# Design review: a minibinder for S-adenosylmethionine decarboxylase

The binder covers a mostly helical surface of S-adenosylmethionine decarboxylase, where aliphatic and aromatic side chains lie among charged and polar ones. All structures and binding effects described here are computed predictions, with no laboratory measurement behind them.

Target sequence: MGVVAIKQIEPAQEVWGIASSIDIYDCDPDKIRDADYIKNFVRDLCDLIDMKRFGETQVVHFGEDEKVAGFSMVQLIETSLISAHFANMTNTTYLDVFSCKPYDPEVVKNFAAGYFGGSTTNINVTYRK

Starting binder, 93 residues: NLNSPAAAAERERNAILMQGLYDLLTRMASSPEDFAAIFRKKEKKIERAVKVSKKGDEAGKILGQIQKLAKEAKPGDLEKMLKLFAELVKVLQ

Predicted structure:
């Protein structure tokens, strides 16, 4: 059962946007440490789910503290934004996709997991009103 | 050059993209018309993936069959469209 109303009349009117928080475990360490690969992922994801990028994909390595160190990424899209942090210590990708244009969160999860070579995932979807 | 490191990297990304497109089609297309609409939006990317593949002749033939079915979008063709797309994905791996 989704967060769409139980009523049968106008379910599409309840939801302003979809926010997916996706964790991808045991990623390929070379891929998540490659800024150009991360930029390619954003381009390919946006092409897949028909999201138009606005401006450049920003990929910046953060963290003097080894426990949280890794690349962070932000991409504005016309319908909201995509962001991620790629944790070096655990080879875990934390991906957030927020858009008022509908998309299938499972397609995003599966694509991202394949792209970064992750073995297991966790996903939490919020329907924003 | 099909053997360059850059070409190999593009083929790897294209293989992942094609898996993603297959997942999108299987989850979102409820009819031949739905398949055709999604396919048309992605057609240039699919054509590029075929062009840079090492099995371009085989992949091109399968793509041509999909393109013909998508143009006609006849009732009952959805399963055949999806099967051909799955075959294309396998060839491009």
């Amino acid at each position: 059962m989704g967060v769409v109303a139980i009523k049968q009349i106008e379910p599409a009117q309840e939801v302003w946007g979809i926010a997916s928080s996706i964790d991808i475990y045991d990623c390929d360490p070379d891929k998540i440490r490659d800024a150009d690969y991360i930029k390619n992922f954003v381009r390919d994801l946006c092409d897949l789910i028909d999201m138009k990028r606005f401006g450049e994909t920003q990929v910046v390595h953060f963290g003097e503290d080894e426990k949280v160190a890794g690349f962070s990424m932000v991409q504005l899209i016309e319908t909201s934004l995509i962001s991620a942090h790629f944790a070096n210590m655990t080879n875990t990708t934390y991906l957030d996709v927020f858009s008022c244009k509908p998309y299938d969160p499972e397609v995003v999860k599966n694509f991202a997991a394949g792209y970064f070579g992750g073995s297991t995932t966790n996903i939490n979807v919020t329907y924003r009103k | 050059n099909l053997n360059s490191p850059a070409a190999a990297a593009e083929r790897e990304r294209n293989a992942i993209l094609m898996q993603g497109l297959y997942d999108l089609l299987t989850r979102m297309a409820s009819s031949p018309e739905d398949f055709a609409a999604i396919f048309r939006k992605k057609e240039k990317k699919i054509e590029r993936a075929v062009k840079v593949s090492k099995k371009g002749d085989e992949a091109g033939k399968i793509l041509g069959q999909i393109q013909k079915l998508a143009k006609e979008a006849k009732p009952g063709d959805l399963e055949k469209m999806l099967k051909l797309f799955a075959e294309l994905v396998k060839v491009l791996q």

The binder's first helix makes most of the contacts, including those with target Leu48, Val107, Phe111 and Tyr115. Its second helix offers lysines to target Asp47 and Asp50.

## Variant 1

The binder receives proline in place of Ile16 and histidine in place of Lys42. Ile16, on the first helix, rests against target Phe111 and Tyr115. Lys42, on the second, pairs with target Asp50 and hydrogen-bonds to the backbone of target Asp47 and Leu48.

Against the starting design, this variant loses heavily on predicted affinity, and no reliable binding pose emerges. Proline may disturb the helix, and histidine is shorter than lysine and mostly uncharged, so either could be responsible.

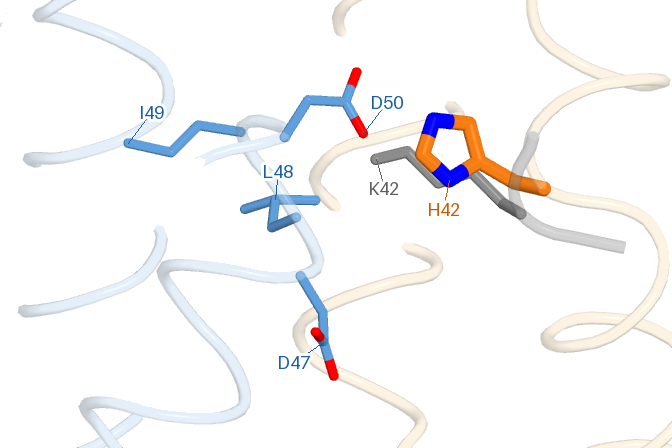
Histidine in place of Lys42, overlaid on the earlier pose near target Asp47, Leu48, Ile49 and Asp50, with the old side chain gray, the new one orange and target residues blue. Here and below, any dashes link polar atoms that lie close in one sampled model; the text goes by what most predictions agree on, which may be fewer bonds.

## Variant 2

The first helix takes alanine in place of Leu21, which touches target Leu48, and glutamate in place of Asp23, which hydrogen-bonds to target Asn110. As modeled, the pair appears to impair binding.

Glu23 keeps the hydrogen bond, but Ala21 hardly reaches target Leu48. That lost packing may outweigh new contacts from binder Leu17 and Lys45 to target Asp44, though neither edit is tested alone.

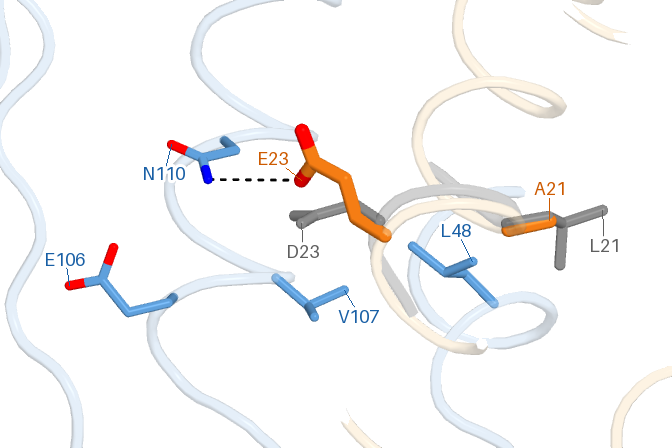
Alanine in place of Leu21 and glutamate in place of Asp23, with target Leu48, Glu106, Val107 and Asn110.

## Variant 3

The edit is tryptophan in place of Ile16, the binder's contact with target Phe111 and Tyr115. Introducing it is predicted to leave binding about the same. The ring lies against target Gly114 and Tyr115, suggesting room to trade one packing arrangement for another. Ile16 stays.

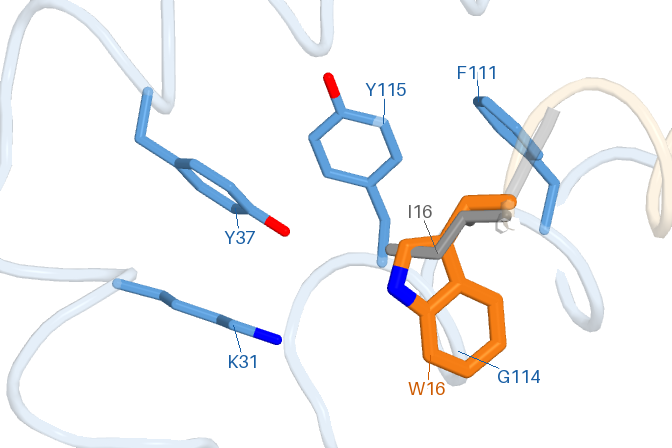
Tryptophan in place of Ile16, with target Phe111, Gly114 and Tyr115.

## Variant 4

This variant has valine in place of Gly20, a first-helix residue that only grazes target Leu48, Val107 and Phe111. Against the starting design, it loses by a wide margin on computed affinity and cannot be placed confidently on the target. The helix probably sits too close here to admit a branched side chain.

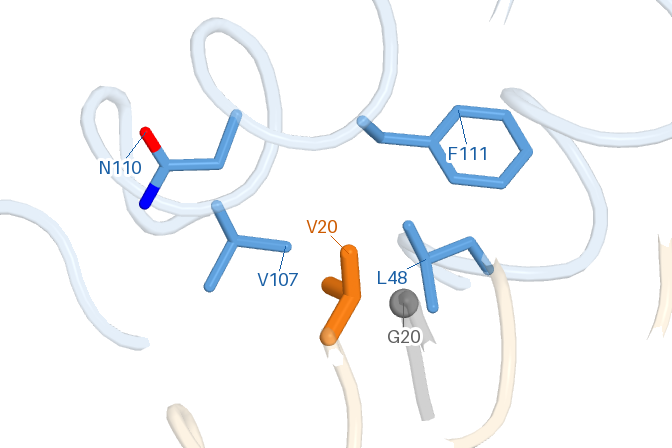
Valine in place of Gly20, with target Leu48, Val107, Asn110 and Phe111.

## Variant 5

The edits are proline in place of Gly20, which faces the target's hydrophobic patch, and phenylalanine in place of Leu24, which leans on target Val107. In the model they appear to impair binding severely, leaving no dependable pose. Crowding at binder position 20 could again explain this, although helix distortion or the larger ring may contribute.

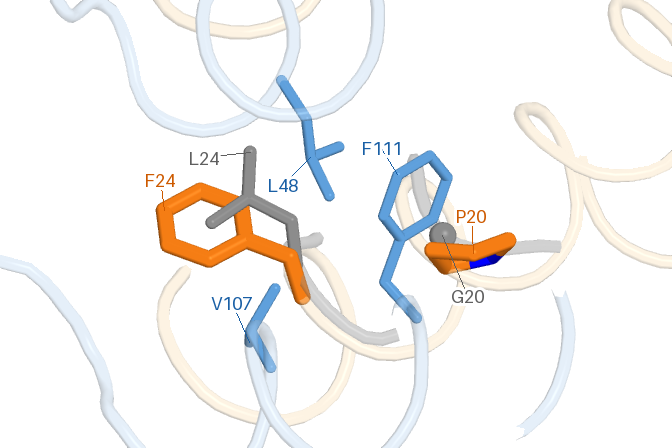
Proline in place of Gly20 and phenylalanine in place of Leu24, overlaid on the earlier pose with target Leu48, Val107 and Phe111.

## Variant 6

The binder takes tyrosine in place of Ile16 and phenylalanine in place of Gly20, both neighbors of target Phe111. Introducing them is expected to lower binding sharply, and the resulting pose is uncertain. Since binder position 16 tolerates tryptophan, bulk at position 20 is the likelier cause.

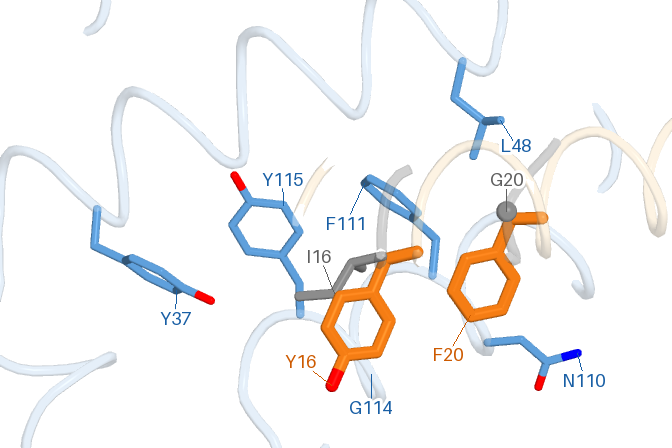
Tyrosine in place of Ile16 and phenylalanine in place of Gly20, with target Leu48, Phe111 and Tyr115.

## Variant 7

Proline in place of Ile16 now comes alone, opposite target Phe111 and Tyr115. Against the starting design, this variant roughly ties on predicted affinity and is not carried forward.

Pro16 meets target Gly114 and Tyr115, while binder Arg13 picks up target Tyr37. This tolerance suggests that the loss in variant 1 comes from His42, alone or in combination with the proline.

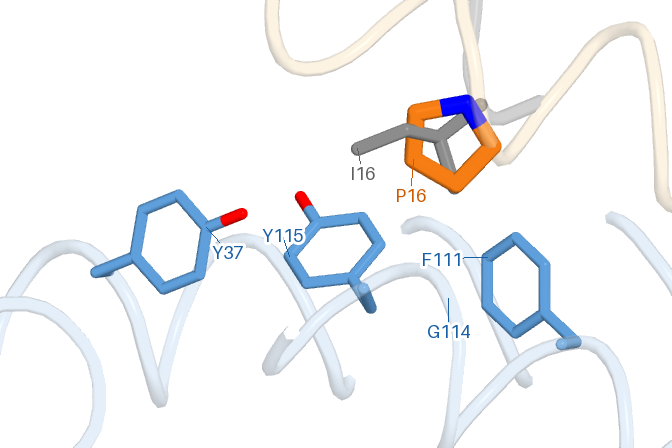
Proline in place of Ile16, with target Tyr37, Phe111, Gly114 and Tyr115.

## Variant 8

The edits are glutamine in place of Met28, a first-helix residue that brushes target Asp104, and threonine in place of Ser31, a loop residue with no lasting target contact. As modeled, they appear to enhance binding, and both enter the best design so far.

Gln28 hydrogen-bonds to target Asp104, while Thr31 still has no steady partner. An amide donor facing a carboxylate is the likely benefit, though the edits are not separated.

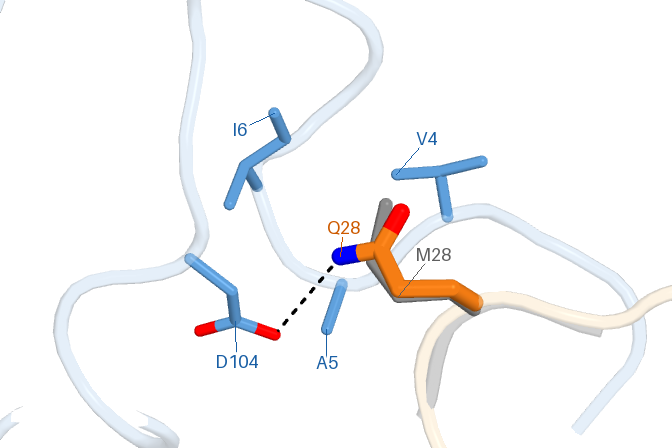
Glutamine in place of Met28, with target Val4, Ala5, Ile6 and Asp104.

## Variant 9

Valine in place of Gly20 returns on the updated binder, where the glycine skims target Leu48, Val107 and Phe111. Introducing it is predicted to lower binding greatly. Again no reliable pose forms, so the added hydrogen bond apparently cannot offset the presumed crowding.

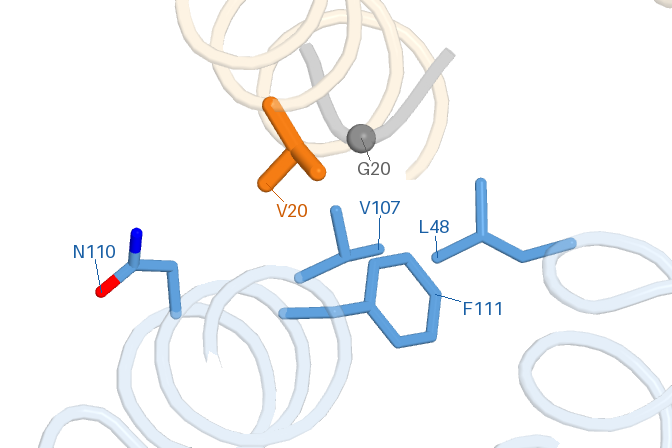
Valine in place of Gly20, beside target Leu48, Val107, Asn110 and Phe111.

## Variant 10

The first helix receives methionine in place of Arg13 and glutamine in place of Asp23. Arg13 touches target Asn40 and Tyr115 near the like charge of target Arg43, and Asp23 bonds to target Asn110. Against the best design so far, this variant loses heavily on predicted affinity.

Met13 preserves the packing, and Gln23 keeps the hydrogen bond while reaching target Val107, which binder Leu24 no longer contacts. These modest shifts do not explain so large a loss.

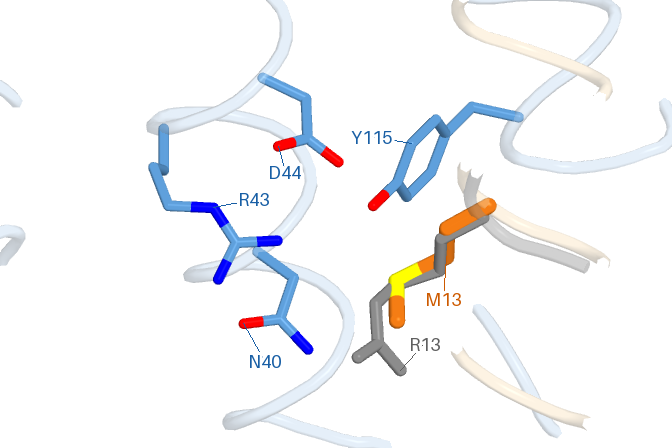
Methionine in place of Arg13, with target Asn40, Arg43, Asp44 and Tyr115.

## Variant 11

The edit is lysine in place of Leu17, a first-helix residue lying against target Phe111. In the model it appears to enhance binding, and it joins the best design so far.

Lys17 lies along target Asp44 and forms a salt bridge with it. That pairing seems to outweigh both the nearby positive charge of target Arg43 and some packing lost by binder Arg13, Leu21 and Lys45.

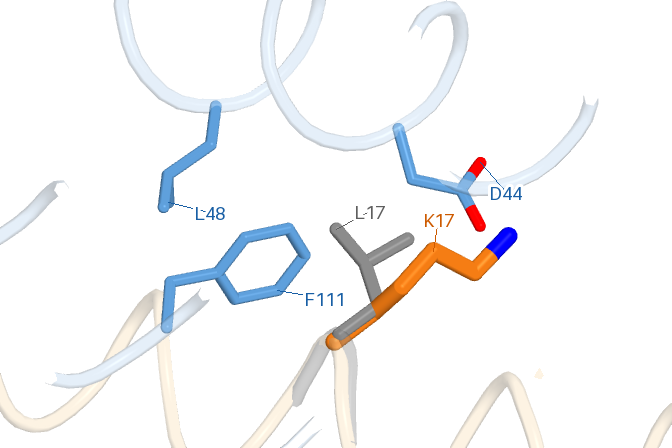
Lysine in place of Leu17, with target Asp44, Leu48 and Phe111.

## Variant 12

The binder takes phenylalanine in place of Ile16, beside target Phe111 and Tyr115, and histidine in place of Arg27, a first-helix residue that touches target Glu106 and forms a salt bridge with target Asp104. Introducing both is expected to lower binding.

Phe16 shifts to target Gly114 and Tyr115, as the tolerated tryptophan does. His27 touches target Asp104 and Val107 without a salt bridge, which is probably the greater cost.

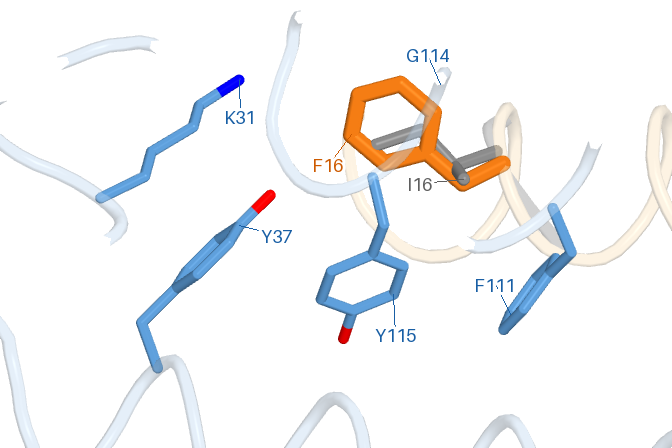
Phenylalanine in place of Ile16, with target Phe111, Gly114 and Tyr115.

## Variant 13

This variant has isoleucine in place of Asp23, the hydrogen-bond partner of target Asn110. Against the best design so far, it loses on computed affinity. Ile23 settles against target Val107 and Asn110, but nonpolar contact apparently does not make up for the hydrogen bond.

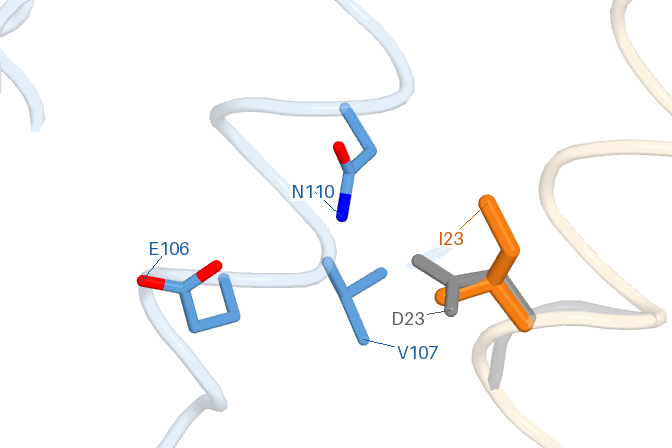
Isoleucine in place of Asp23, with target Glu106, Val107 and Asn110.

## Variant 14

The edits are valine in place of Ile16, next to target Phe111 and Tyr115, and isoleucine in place of Arg27, the charged partner of target Asp104. As modeled, they appear to impair binding severely.

Val16 retains both aromatic contacts and adds target Gly114. Ile27 touches target Asp104 but cannot pair with its charge. Binder Asp23 and Gln28 also lose their hydrogen bonds, and binder Leu24 leaves target Val107, suggesting that Arg27 helps seat this end of the helix.

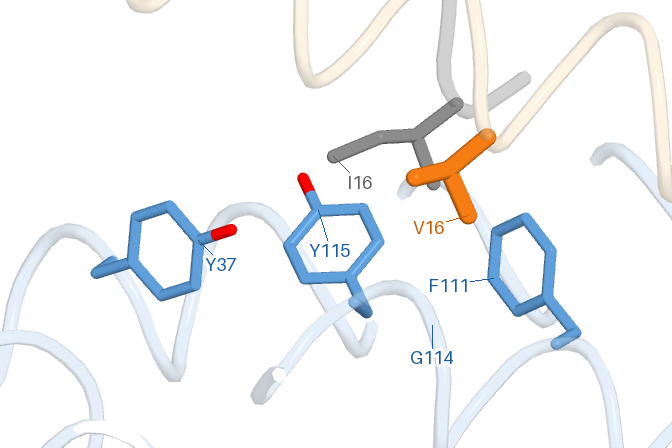
Valine in place of Ile16, with target Tyr37, Phe111, Gly114 and Tyr115.

## Variant 15

The binder receives proline in place of Ile16, which contacts target Phe111 and Tyr115, and threonine in place of Gln28, which bonds to target Asp104. Introducing them is predicted to lower binding.

Pro16 keeps only target Tyr115, Thr28 scarcely reaches target Asp104, and binder Glu12 loses its salt bridge to target Lys31. Given variant 7, threonine's short reach is the likelier cause, though proline may contribute.

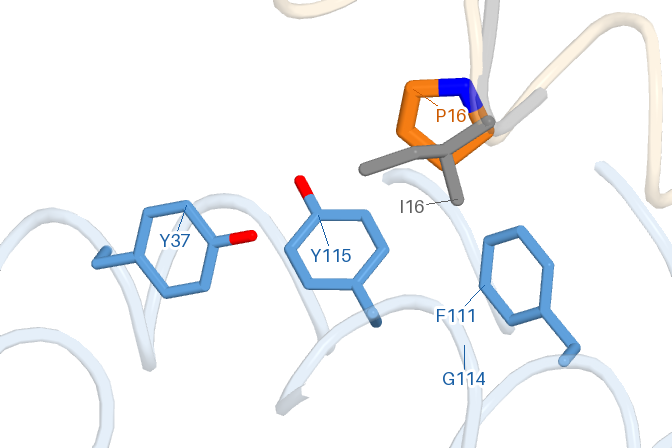
Proline in place of Ile16, beside target Tyr37, Phe111, Gly114 and Tyr115.

## Variant 16

The edits are arginine in place of Gln28, the donor to target Asp104, and histidine in place of Lys42, which engages target Asp50 and the nearby backbone. Against the best design so far, this variant loses heavily on predicted affinity and has no trustworthy pose. It shares His42 with variant 1, which points to the missing lysine without clearing Arg28.

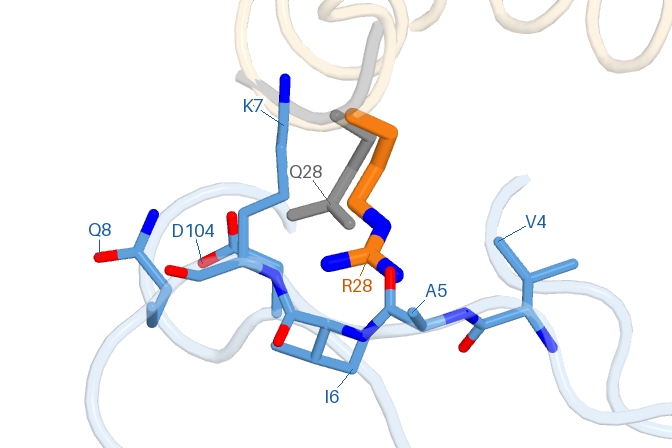
Arginine in place of Gln28, overlaid on the earlier pose with target Val4 through Gln8 and Asp104.

## What this target wants

The best design overall is variant 11, with lysine in place of Leu17, glutamine in place of Met28 and threonine in place of Ser31. It is predicted to bind better than the start, and its interface is modeled with confidence.

Final sequence: NLNSPAAAAERERNAIKMQGLYDLLTRQASTPEDFAAIFRKKEKKIERAVKVSKKGDEAGKILGQIQKLAKEAKPGDLEKMLKLFAELVKVLQ

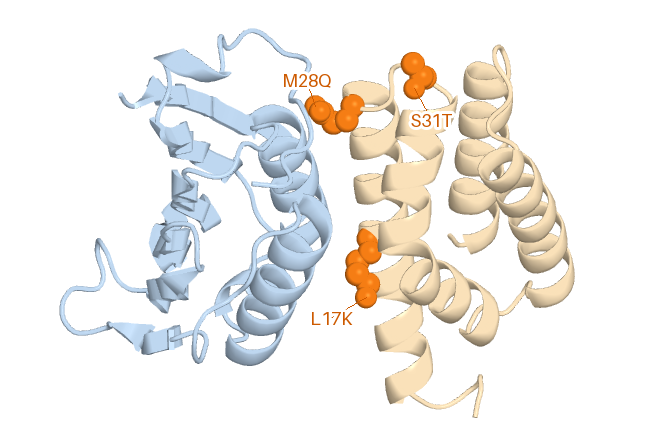
The final complex, with the target pale blue, the binder pale orange and side chains that differ from the start as orange spheres.

The predictions favor a helix lying close against target Leu48, Val107 and Phe111, with glycine at binder position 20 and hydrophobic packing from binder Ile16 and Leu24. Position 16 is permissive, accepting tryptophan or proline without clear gain.

Around that center, they favor long cationic or hydrogen-bonding side chains facing the target's aspartates. Binder Lys17 meets target Asp44, binder Arg27 and Gln28 meet target Asp104, binder Lys41 and Lys42 meet target Asp50, and binder Lys45 meets target Asp47. Of these, only Lys17 is supported by an isolated edit. Binder position 23 suits a hydrogen-bond partner for target Asn110, with aspartate the safest choice.

The clearest thing to avoid is bulk at binder position 20, where every variant tried brings a large predicted loss. The predictions also disfavor isoleucine at position 23 and, on the weaker evidence of paired edits, shortening binder Leu21 or Gln28 or removing the charge of binder Arg13, Arg27 or Lys42.